# A minibinder against pyridoxamine 5'-phosphate oxidase

This site on bacterial pyridoxamine 5'-phosphate oxidase poses a mixed chemical problem. Arginines spread positive charge across strands, a loop and a helix, while nearby methionines offer nonpolar surface and a glycine-rich loop offers mostly backbone. A binder has to meet all of these with one folded face.

Target sequence: MASWQDLERDFGEFAAKVKARFEAGTNKTIATLRRDGSPRISASEMKFDDGQITFGMMGGSMKLRDVRRDPRIAIHSPTLEPPAEHPESWPGDAKLAGRAVEVPPPPDTPFAGAGFFRVEITELALTYVGEPADHLVIESWDADHGYRRRTRE

Starting binder, 84 residues: SRERDRREREAIAKVLSELVAEIKAFKAANPDASRFEKEDGLSAITEKYYKKLSEIHAKYGNPEIIEGGYDGYDAILEALVENV

Structure prediction before any mutation:
Amino acid sequence: MASWQDLERDFGEFAAKVKARFEAGTNKTIATLRRDGSPRISASEMKFDDGQITFGMMGGSMKLRDVRRDPRIAIHSPTLEPPAEHPESWPGDAKLAGRAVEVPPPPDTPFAGAGFFRVEITELALTYVGEPADHLVIESWDADHGYRRRTRE
Amino acid sequence: SRERDRREREAIAKVLSELVAEIKAFKAANPDASRFEKEDGLSAITEKYYKKLSEIHAKYGNPEIIEGGYDGYDAILEALVENV
């Protein structure tokens, strides 16, 4: 597993592109695990802060109980759609998988009970339209195989 | 104090009674709801009542109830959602 700052240090250009995709909108999609192991999808905000990816969850929410029971998560960047007539202008997307590690609430947090987490990253992927725009570029990292770059038509 | 702890326990019991009633009413009113609809509705209910429990804690502030309360409240909320 890696911290965000580890990926920034070792794979700076890749990390910058991933961050740009995540920062393209306020709400991300997060997957957590229900008690029976099935996936739950919900909206979440996410921050890149002090070399970490962080997020919070409301006290009493089901997703907070999910993550406290089983810290495995996945997060998808905001979905951006190109005009139907210009699919080549799609800006791409990013996704990660990892483990949520609970951290103390930030200073001035308005309520007790909210959960705050940093992400220990196990997998990261970035997909975008290549140049020329006749293929996709896939850049990925995981702990077992490291950084890889490939293309698809 | 014993009086303060008694008032805190009474306030918690009232909130939990209201929570149980609201969960029951929601389930009864939504027998054909999809899994997503049930989860969204139940999560909104437990978020509301967690906030109410947190406000009671802030008002009366017994440190021993507080520490068990947050962890205990999550467990109680989950059990009520599943079993009520």

All structures here are computed rather than measured, as is every verdict on whether a mutation strengthens or weakens binding.

The binder starts with helices 2 and 3 against the target. Helix 2 runs from the target's R34 and R40 past M62 to the loop around G60, and helix 3 faces the target's R65, R68 and R69. Each round mutates the working design, meaning the best binder so far.

## Helix 2 along the methionine and the glycine loop

Round 1 pairs F36D with S43A, and here's what they do to the binder: they sharply lower its predicted affinity. Beforehand, F36 only grazes target R34, while S43 rests against target M62 and hydrogen-bonds to its backbone. Alanine has no hydroxyl to make that bond, which may be the cost. However, the variant cannot be placed reliably on the target, and either mutation could be responsible. Both are dropped.

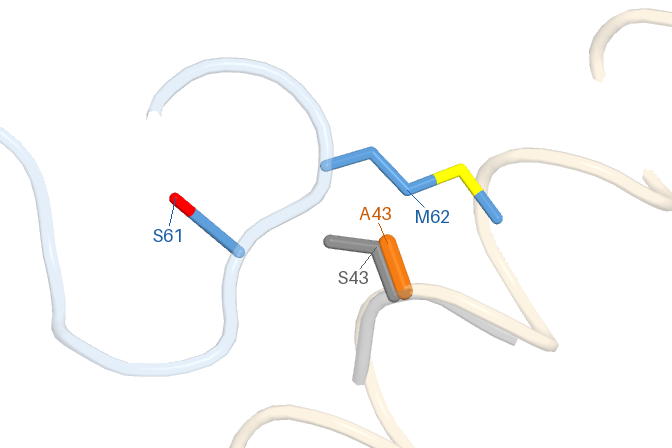
S43A beside target S61 and M62, overlaid on the earlier pose, with the old side chain gray, the new one orange and target residues blue. These views use one predicted model apiece and draw its polar contacts as dashes; the text goes by what most predictions agree on, which may be fewer bonds.

In round 2, with the working design as the baseline, P31A and Y50D raise predicted affinity. Binder position 31 sits in a loop and makes no lasting contact as either residue. Y50 lies against target G59, G60 and G113; the smaller aspartate keeps G59 and G60 and lets go of G113. Binder Y70 also gains a backbone hydrogen bond to target R68. Extra negative charge may suit this arginine-rich site, although an effect of P31A on the fold cannot be excluded. Both mutations enter the working design.

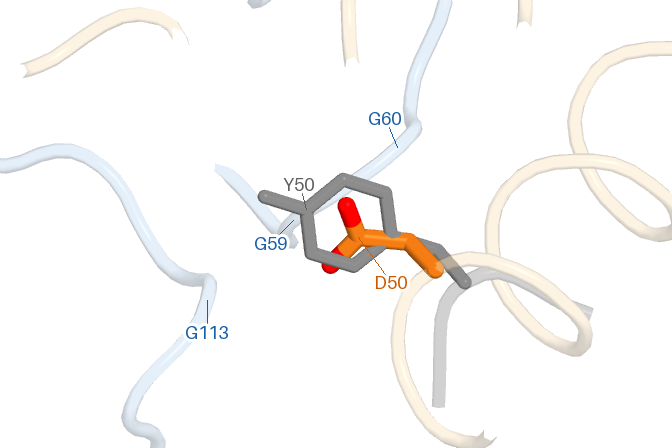
Y50D with target G59, G60 and G113.

## The face opposite target R34 and R40

The round 3 binder, bearing E39V, is predicted to engage the target far less tightly than the working design does. E39, on helix 2, forms salt bridges with target R34 and R40 and leans on M62. Valine is short and uncharged, and the variant has no dependable pose, suggesting that these salt bridges help anchor the helix. E39 stays.

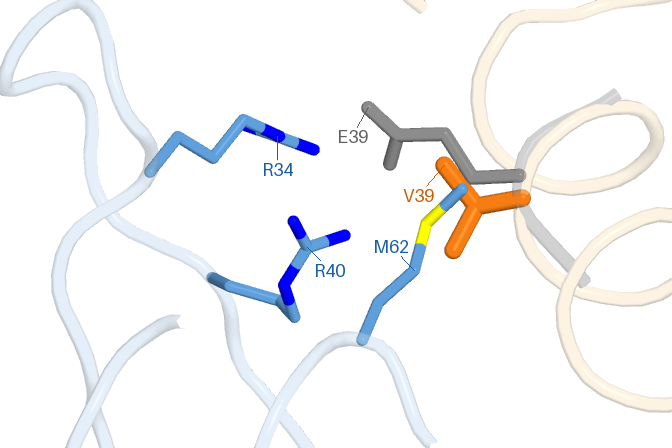
E39V overlaid on the earlier pose, with target R34, R40 and M62.

Round 4 combines E39Q, Y70R and E78I, and the effect is a steep fall in predicted affinity. Glutamine keeps the size of E39 without its charge. On helix 3, isoleucine cannot reproduce the salt bridges from E78 to target R35 and R69, and a positive residue replaces Y70, which contacts target R68 and E102. No trustworthy pose emerges. Each mutation makes the binder more positive, plausibly a poor match for this surface, and none is kept.

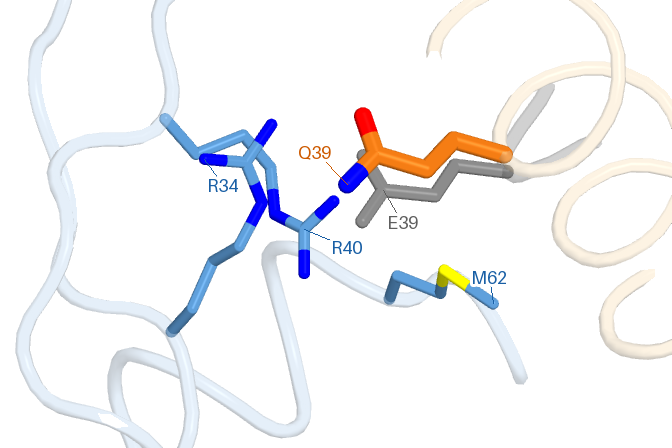
E39Q superimposed on the earlier pose near target R34, R40 and M62.

Against the working design, R35Q and F36Y in round 5 greatly lower predicted affinity. Binder R35 lies against target R34 despite their like charges and forms a salt bridge with target D36. Glutamine loses the bridge and only brushes R34, as does either aromatic residue at binder position 36. Binder E47 also parts from target M58. The bridge may be worth more than the nearby repulsion costs, though F36Y could share the blame. The pair is discarded.

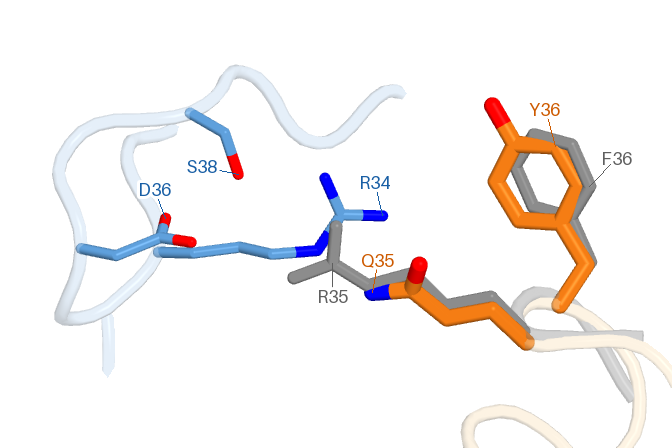
R35Q and F36Y with target R34, D36 and S38.

In round 6, the binder bearing R35I, E47R and Y70R is expected to hold the target much less tightly than the working design. I35 gives up the salt bridge to target D36. R47 still lies along target M58, G60 and S61, while R70 exchanges the tyrosine's contacts for a glancing approach to target A112 and G113. Binder S43 loses its hold on target M62. With so much disturbed, no single cause stands out, and the working design is unchanged.

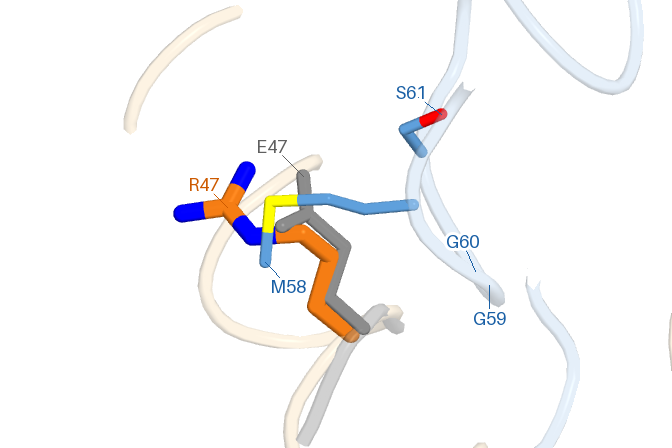
E47R alongside target M58, G59, G60 and S61.

## The middle of helix 2 and its helix 3 neighbors

Here's what F36Y and L42W do in round 7: they cut predicted affinity severely. F36 makes only marginal contact with target R34, whereas L42 sits against target M62. Tryptophan may be too bulky for that spot, but the variant has no reliable pose to confirm it, and F36Y is not tested alone. Neither is retained.

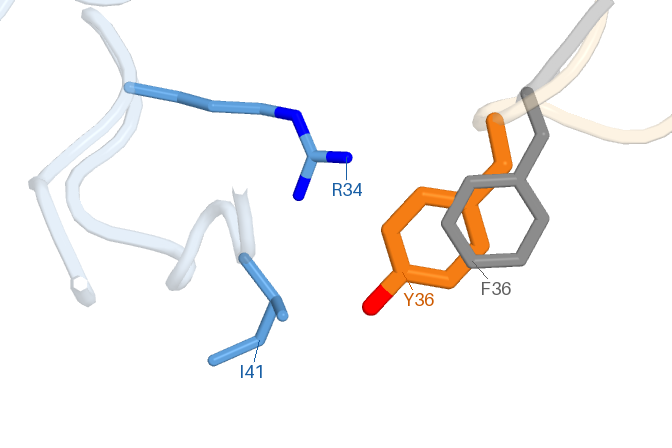
F36Y with target R34 and I41.

With the working design as the baseline, E47L alone lowers predicted affinity in round 8. Leucine touches the same target residues as glutamate: M58, G60 and S61. Elsewhere, binder L42 and S43 lose contact with target M62, including the backbone hydrogen bond, while binder D74 settles against target R68. Glutamate may help seat the helix through its charge or shape, so preserving local contacts is not enough. E47 remains.

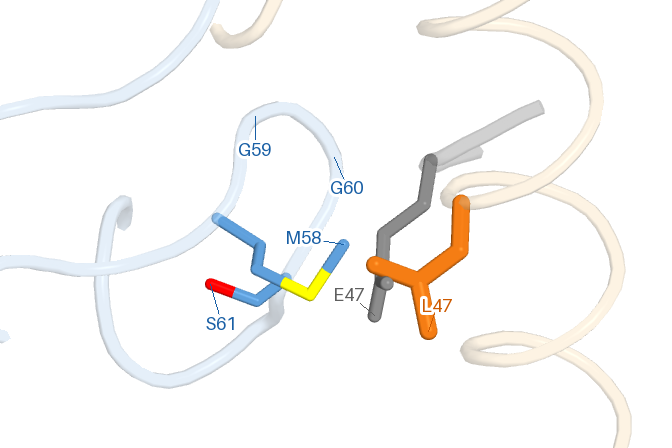
E47L beside the target loop from M58 to S61.

The round 9 binder, with E47L, Y70F and E78D, engages the target less tightly than the working design in the prediction. L47 again keeps the loop contacts while S43 disengages from target M62. F70, lacking the tyrosine hydroxyl, has no persistent partner. The shorter D78 retains the salt bridge to target R35 but switches from R69 to R65. E47L is already unfavorable alone, so the other mutations are hard to judge, and all are set aside.

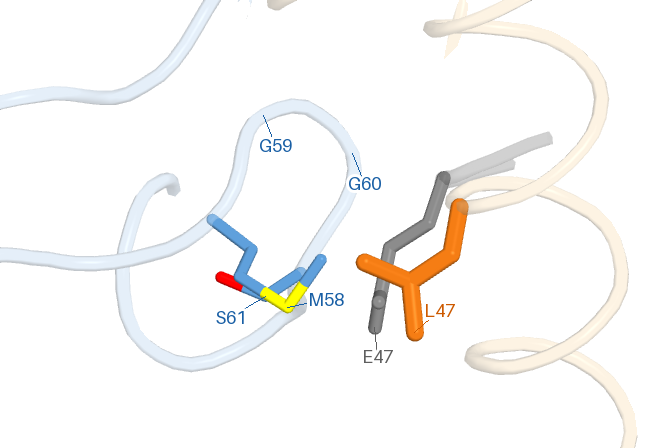
E47L with target M58, G59, G60 and S61.

Round 10 brings S43Y, D50Y and Y70F, which together take a heavy toll on predicted affinity. The pose shifts: Y43 meets target S61 instead of M62, binder E47 leaves the glycine loop, and F70 makes no stable contact. There are gains too, as Y50 hydrogen-bonds to the backbone of target A112 and G113 and binder L77 reaches target R65. One reading is that a large ring at position 43 displaces the helix and the new contacts cannot compensate. Nothing carries forward.

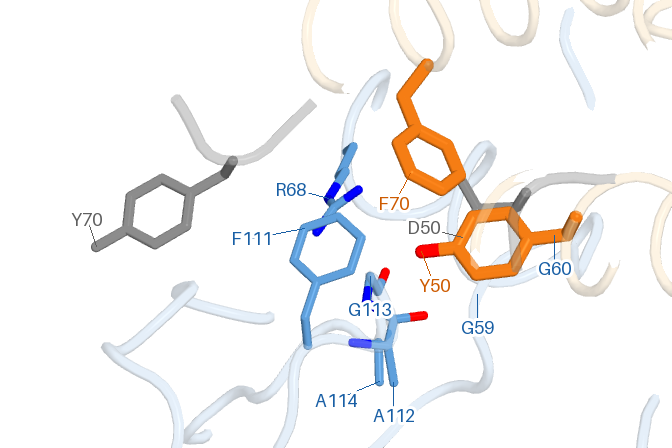
D50Y and Y70F with target G59, G60, R68 and F111 through A114.

Relative to the working design, E47Q and Y70F reduce predicted affinity in round 11. Q47 stays against target G60 and S61 but loses M58, and F70 loses the tyrosine's contacts with target R68 and E102. Both substitutions nearly preserve shape, which points to the missing charge, the missing hydroxyl or both. The pair is dropped.

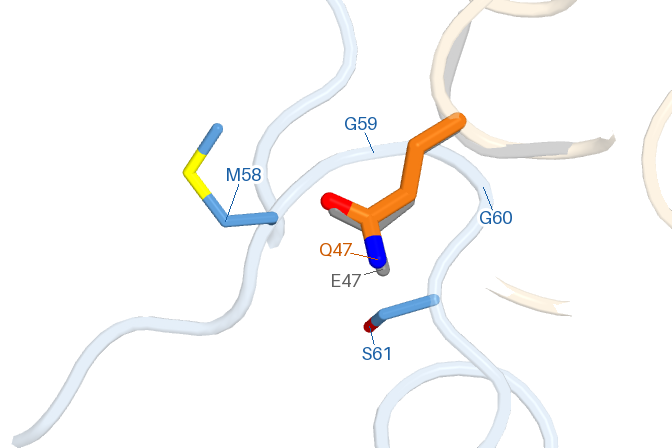
E47Q next to target M58, G59, G60 and S61.

In round 12, the binder bearing L42K, D50N and E78L is predicted to bind far more weakly than the working design. Lysine puts a charge where leucine meets target M62, asparagine neutralizes the acid beside target G59 and G60, and L78 cannot form salt bridges with target R35 and R69. The pose is uncertain, so the shift toward positive charge is only a plausible explanation. None is adopted.

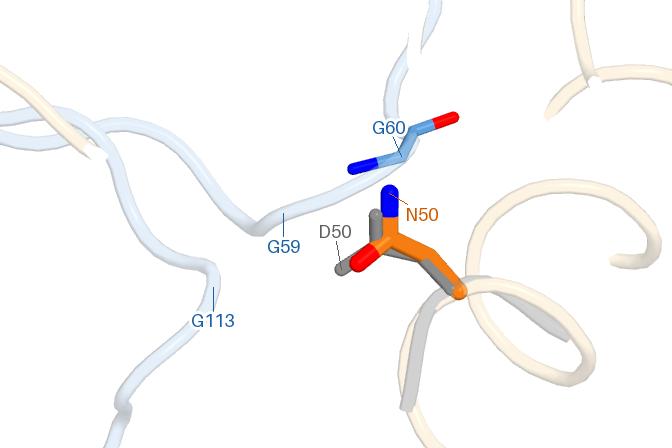
D50N overlaid on the earlier pose, with target G59, G60 and G113.

Here's what S43M, D71W and E78Q do in round 13: they markedly lower predicted affinity. Methionine removes the hydroxyl that bonds to the backbone of target M62. On helix 3, tryptophan replaces an acid that just skims target R68, and glutamine neutralizes E78. Added bulk and lost negative charge could both matter, but there is no credible pose to distinguish them. The working design stands.

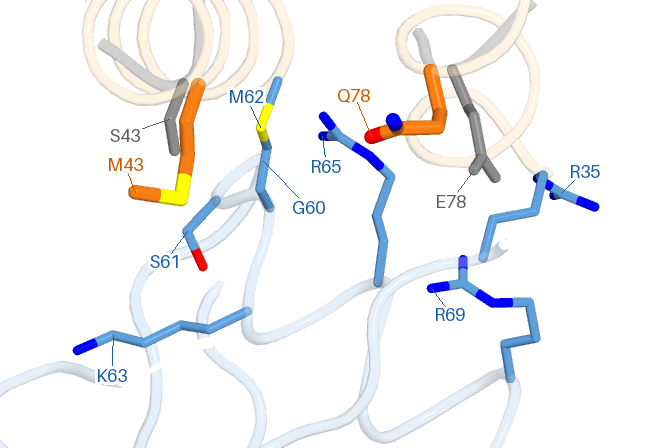
E78Q and S43M placed on the earlier pose, with target R35, G60 through K63, R65 and R69.

With the working design as the baseline, E47R alone sharply lowers predicted affinity in round 14. Arginine preserves the contacts with target M58, G60 and S61, but binder S43 loses its hydrogen bond to target M62. Neutral leucine at position 47 is unfavorable and positive arginine more so, a trend consistent with a preference for negative charge even without a salt bridge. E47 is kept.

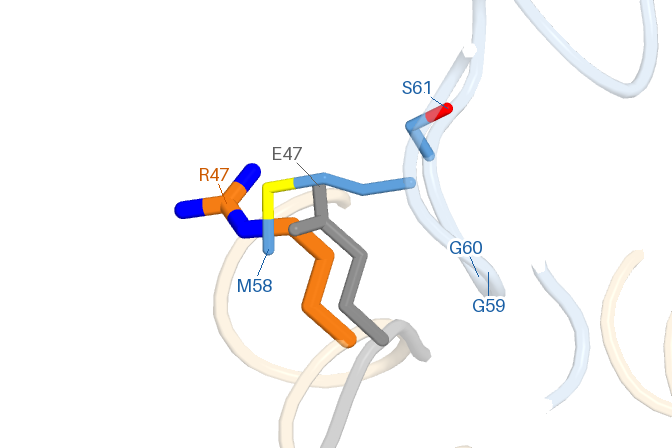
E47R against the target loop from M58 to S61.

The round 15 binder, bearing E39K, is expected to engage the target far less tightly than the working design. Lysine puts positive charge where glutamate pairs with target R34 and R40, and the variant finds no reliable placement. Repulsion is likely, but uncharged valine also fares badly here, so losing the acid may be explanation enough. E39 is again retained.

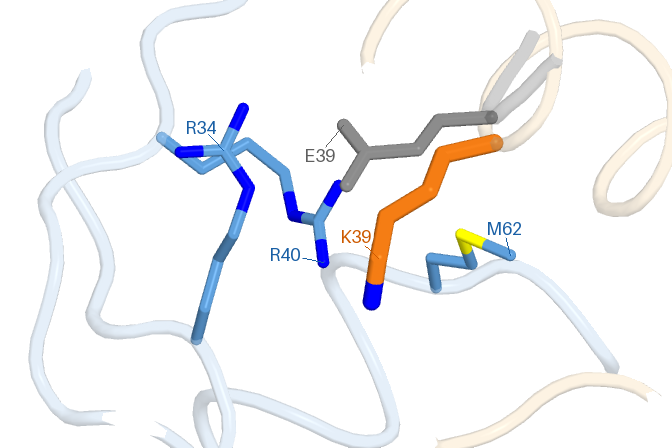
E39K superimposed on the earlier pose, with target R34, R40 and M62.

## Helix 3, the binder's loops and target R65

Round 16 introduces D74E, and its effect is to raise predicted affinity. D74 rests against target R65 and forms a salt bridge with R68. Glutamate, longer by one methylene, forms its bridge with R65 instead, perhaps because the extra reach gives better geometry. Helix 2 adjusts as well: binder T46, S54 and H57 gain contacts with target M62, A112 and F111, respectively, while binder E39 and L42 leave M62 and E47 leaves M58. D74E joins P31A and Y50D in the working design.

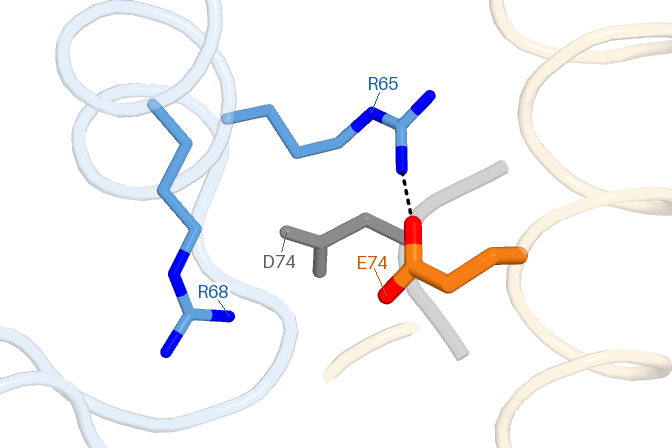
D74E with target R65 and R68.

Against this updated baseline, E37A, G61E and E82D greatly lower predicted affinity in round 17. Binder positions 37, on helix 2, and 61, in a loop, have no sustained target contact before or after. E82, near the binder's C terminus, forms salt bridges with target R35 and R65, and D82 in this variant holds neither. Binder E74 also loses its bridge to R65, and T46 and H57 lose their new contacts, although E39 and L42 return to target M62. The lost charge pairing may explain the decline, but it cannot be assigned to one mutation. The set is discarded.

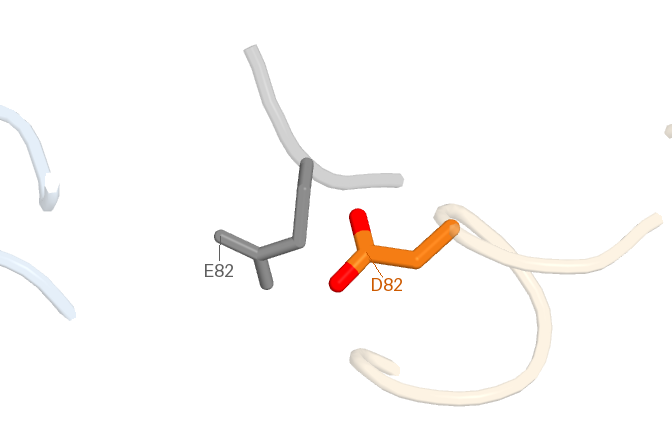
E82D, with the earlier binder overlaid on the new pose and no target residue near enough to draw.

In round 18, the binder bearing only G61E is predicted to engage the target less tightly than the working design. Neither residue makes lasting contact, and the only contact lost is between binder Y70 and target F111. That explains little; the loop may depend on glycine's backbone freedom. The penalty is smaller than in round 17, suggesting that E37A, E82D or both add to it in that combination. G61 stays.

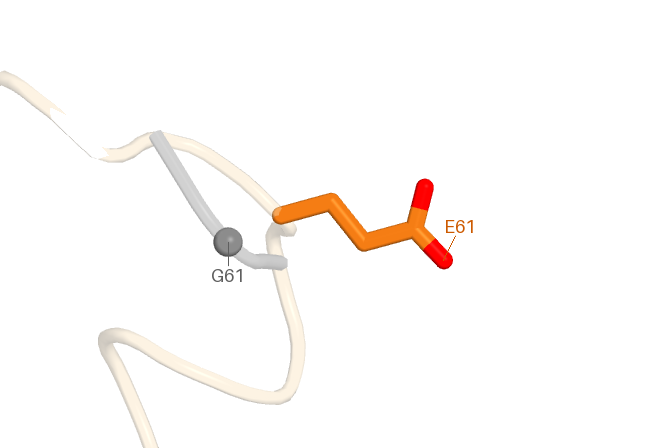
G61E, with no target residue within drawing range.

Here's what H57V, Y60I and E82D do in round 19: they raise predicted affinity. V57, on helix 2, gives up the histidine's contact with target F111, and binder loop position 60 has no steady partner either way. This time D82 keeps the glutamate's salt bridges to target R35 and R65, so its behavior appears to depend on the accompanying mutations. Binder E39 and L42 regain target M62 and E47 regains M58, while binder T46, S54 and Y70 release target M62, A112 and F111. The benefit may come from reseating helix 2, though no one mutation can be credited. All three are kept.

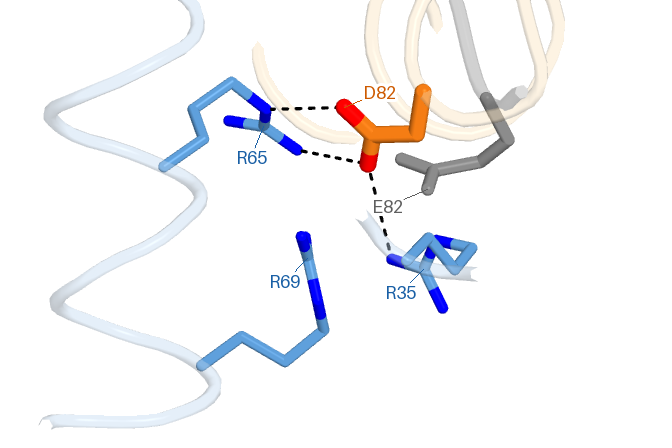
E82D with target R35, R65 and R69.

## The interface as a whole

The best design overall carries P31A, Y50D, H57V, Y60I, D74E and E82D. Its predicted binding is far better than that of the starting design, and its interface is modelled with confidence.

Final sequence: SRERDRREREAIAKVLSELVAEIKAFKAANADASRFEKEDGLSAITEKYDKKLSEIVAKIGNPEIIEGGYDGYEAILEALVDNV

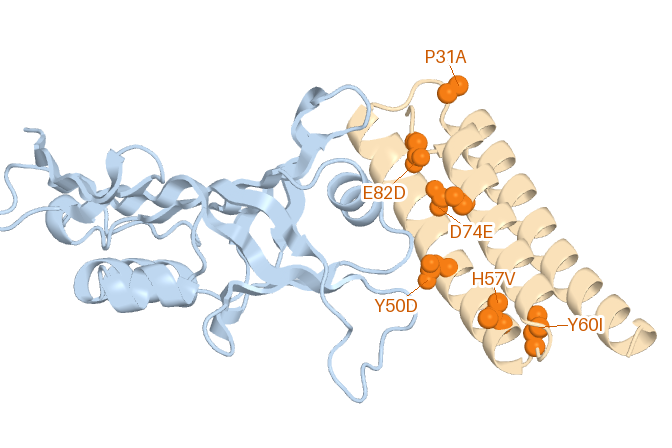
The final complex, with the target pale blue, the binder pale orange and side chains that differ from the start as orange spheres.

The predictions favor acids placed to meet the target's arginines. Binder position 39 calls for glutamate opposite target R34 and R40, and position 74 does better with glutamate than aspartate beside target R65. Either acid at binder position 82 can bridge target R35 and R65. Placement matters, since an acid at binder position 61 is unfavorable, and the binder's positive R35 appears worth keeping for its bridge to target D36.

At the center, the favored arrangement has small hydroxyl side chains, binder S43 and T46, bonding to the backbone of target M62 and G60. Acidic E47 and D50 lie along the target's glycine loop, with firmer evidence for E47. Aliphatic residues complete the face: binder L42 and V81 cover target M62, and L77 rests on target R65. Binder Y70 and E78 are not among the final contacts and are never mutated alone, so their importance is unresolved.

The predictions argue against neutralizing or reversing the charge at binder positions 39 and 47, and against trading G61 for an acid. More tentatively, because those mutations come in combinations, they also disfavor extra bulk or positive charge at position 42 and the replacement of serine at position 43.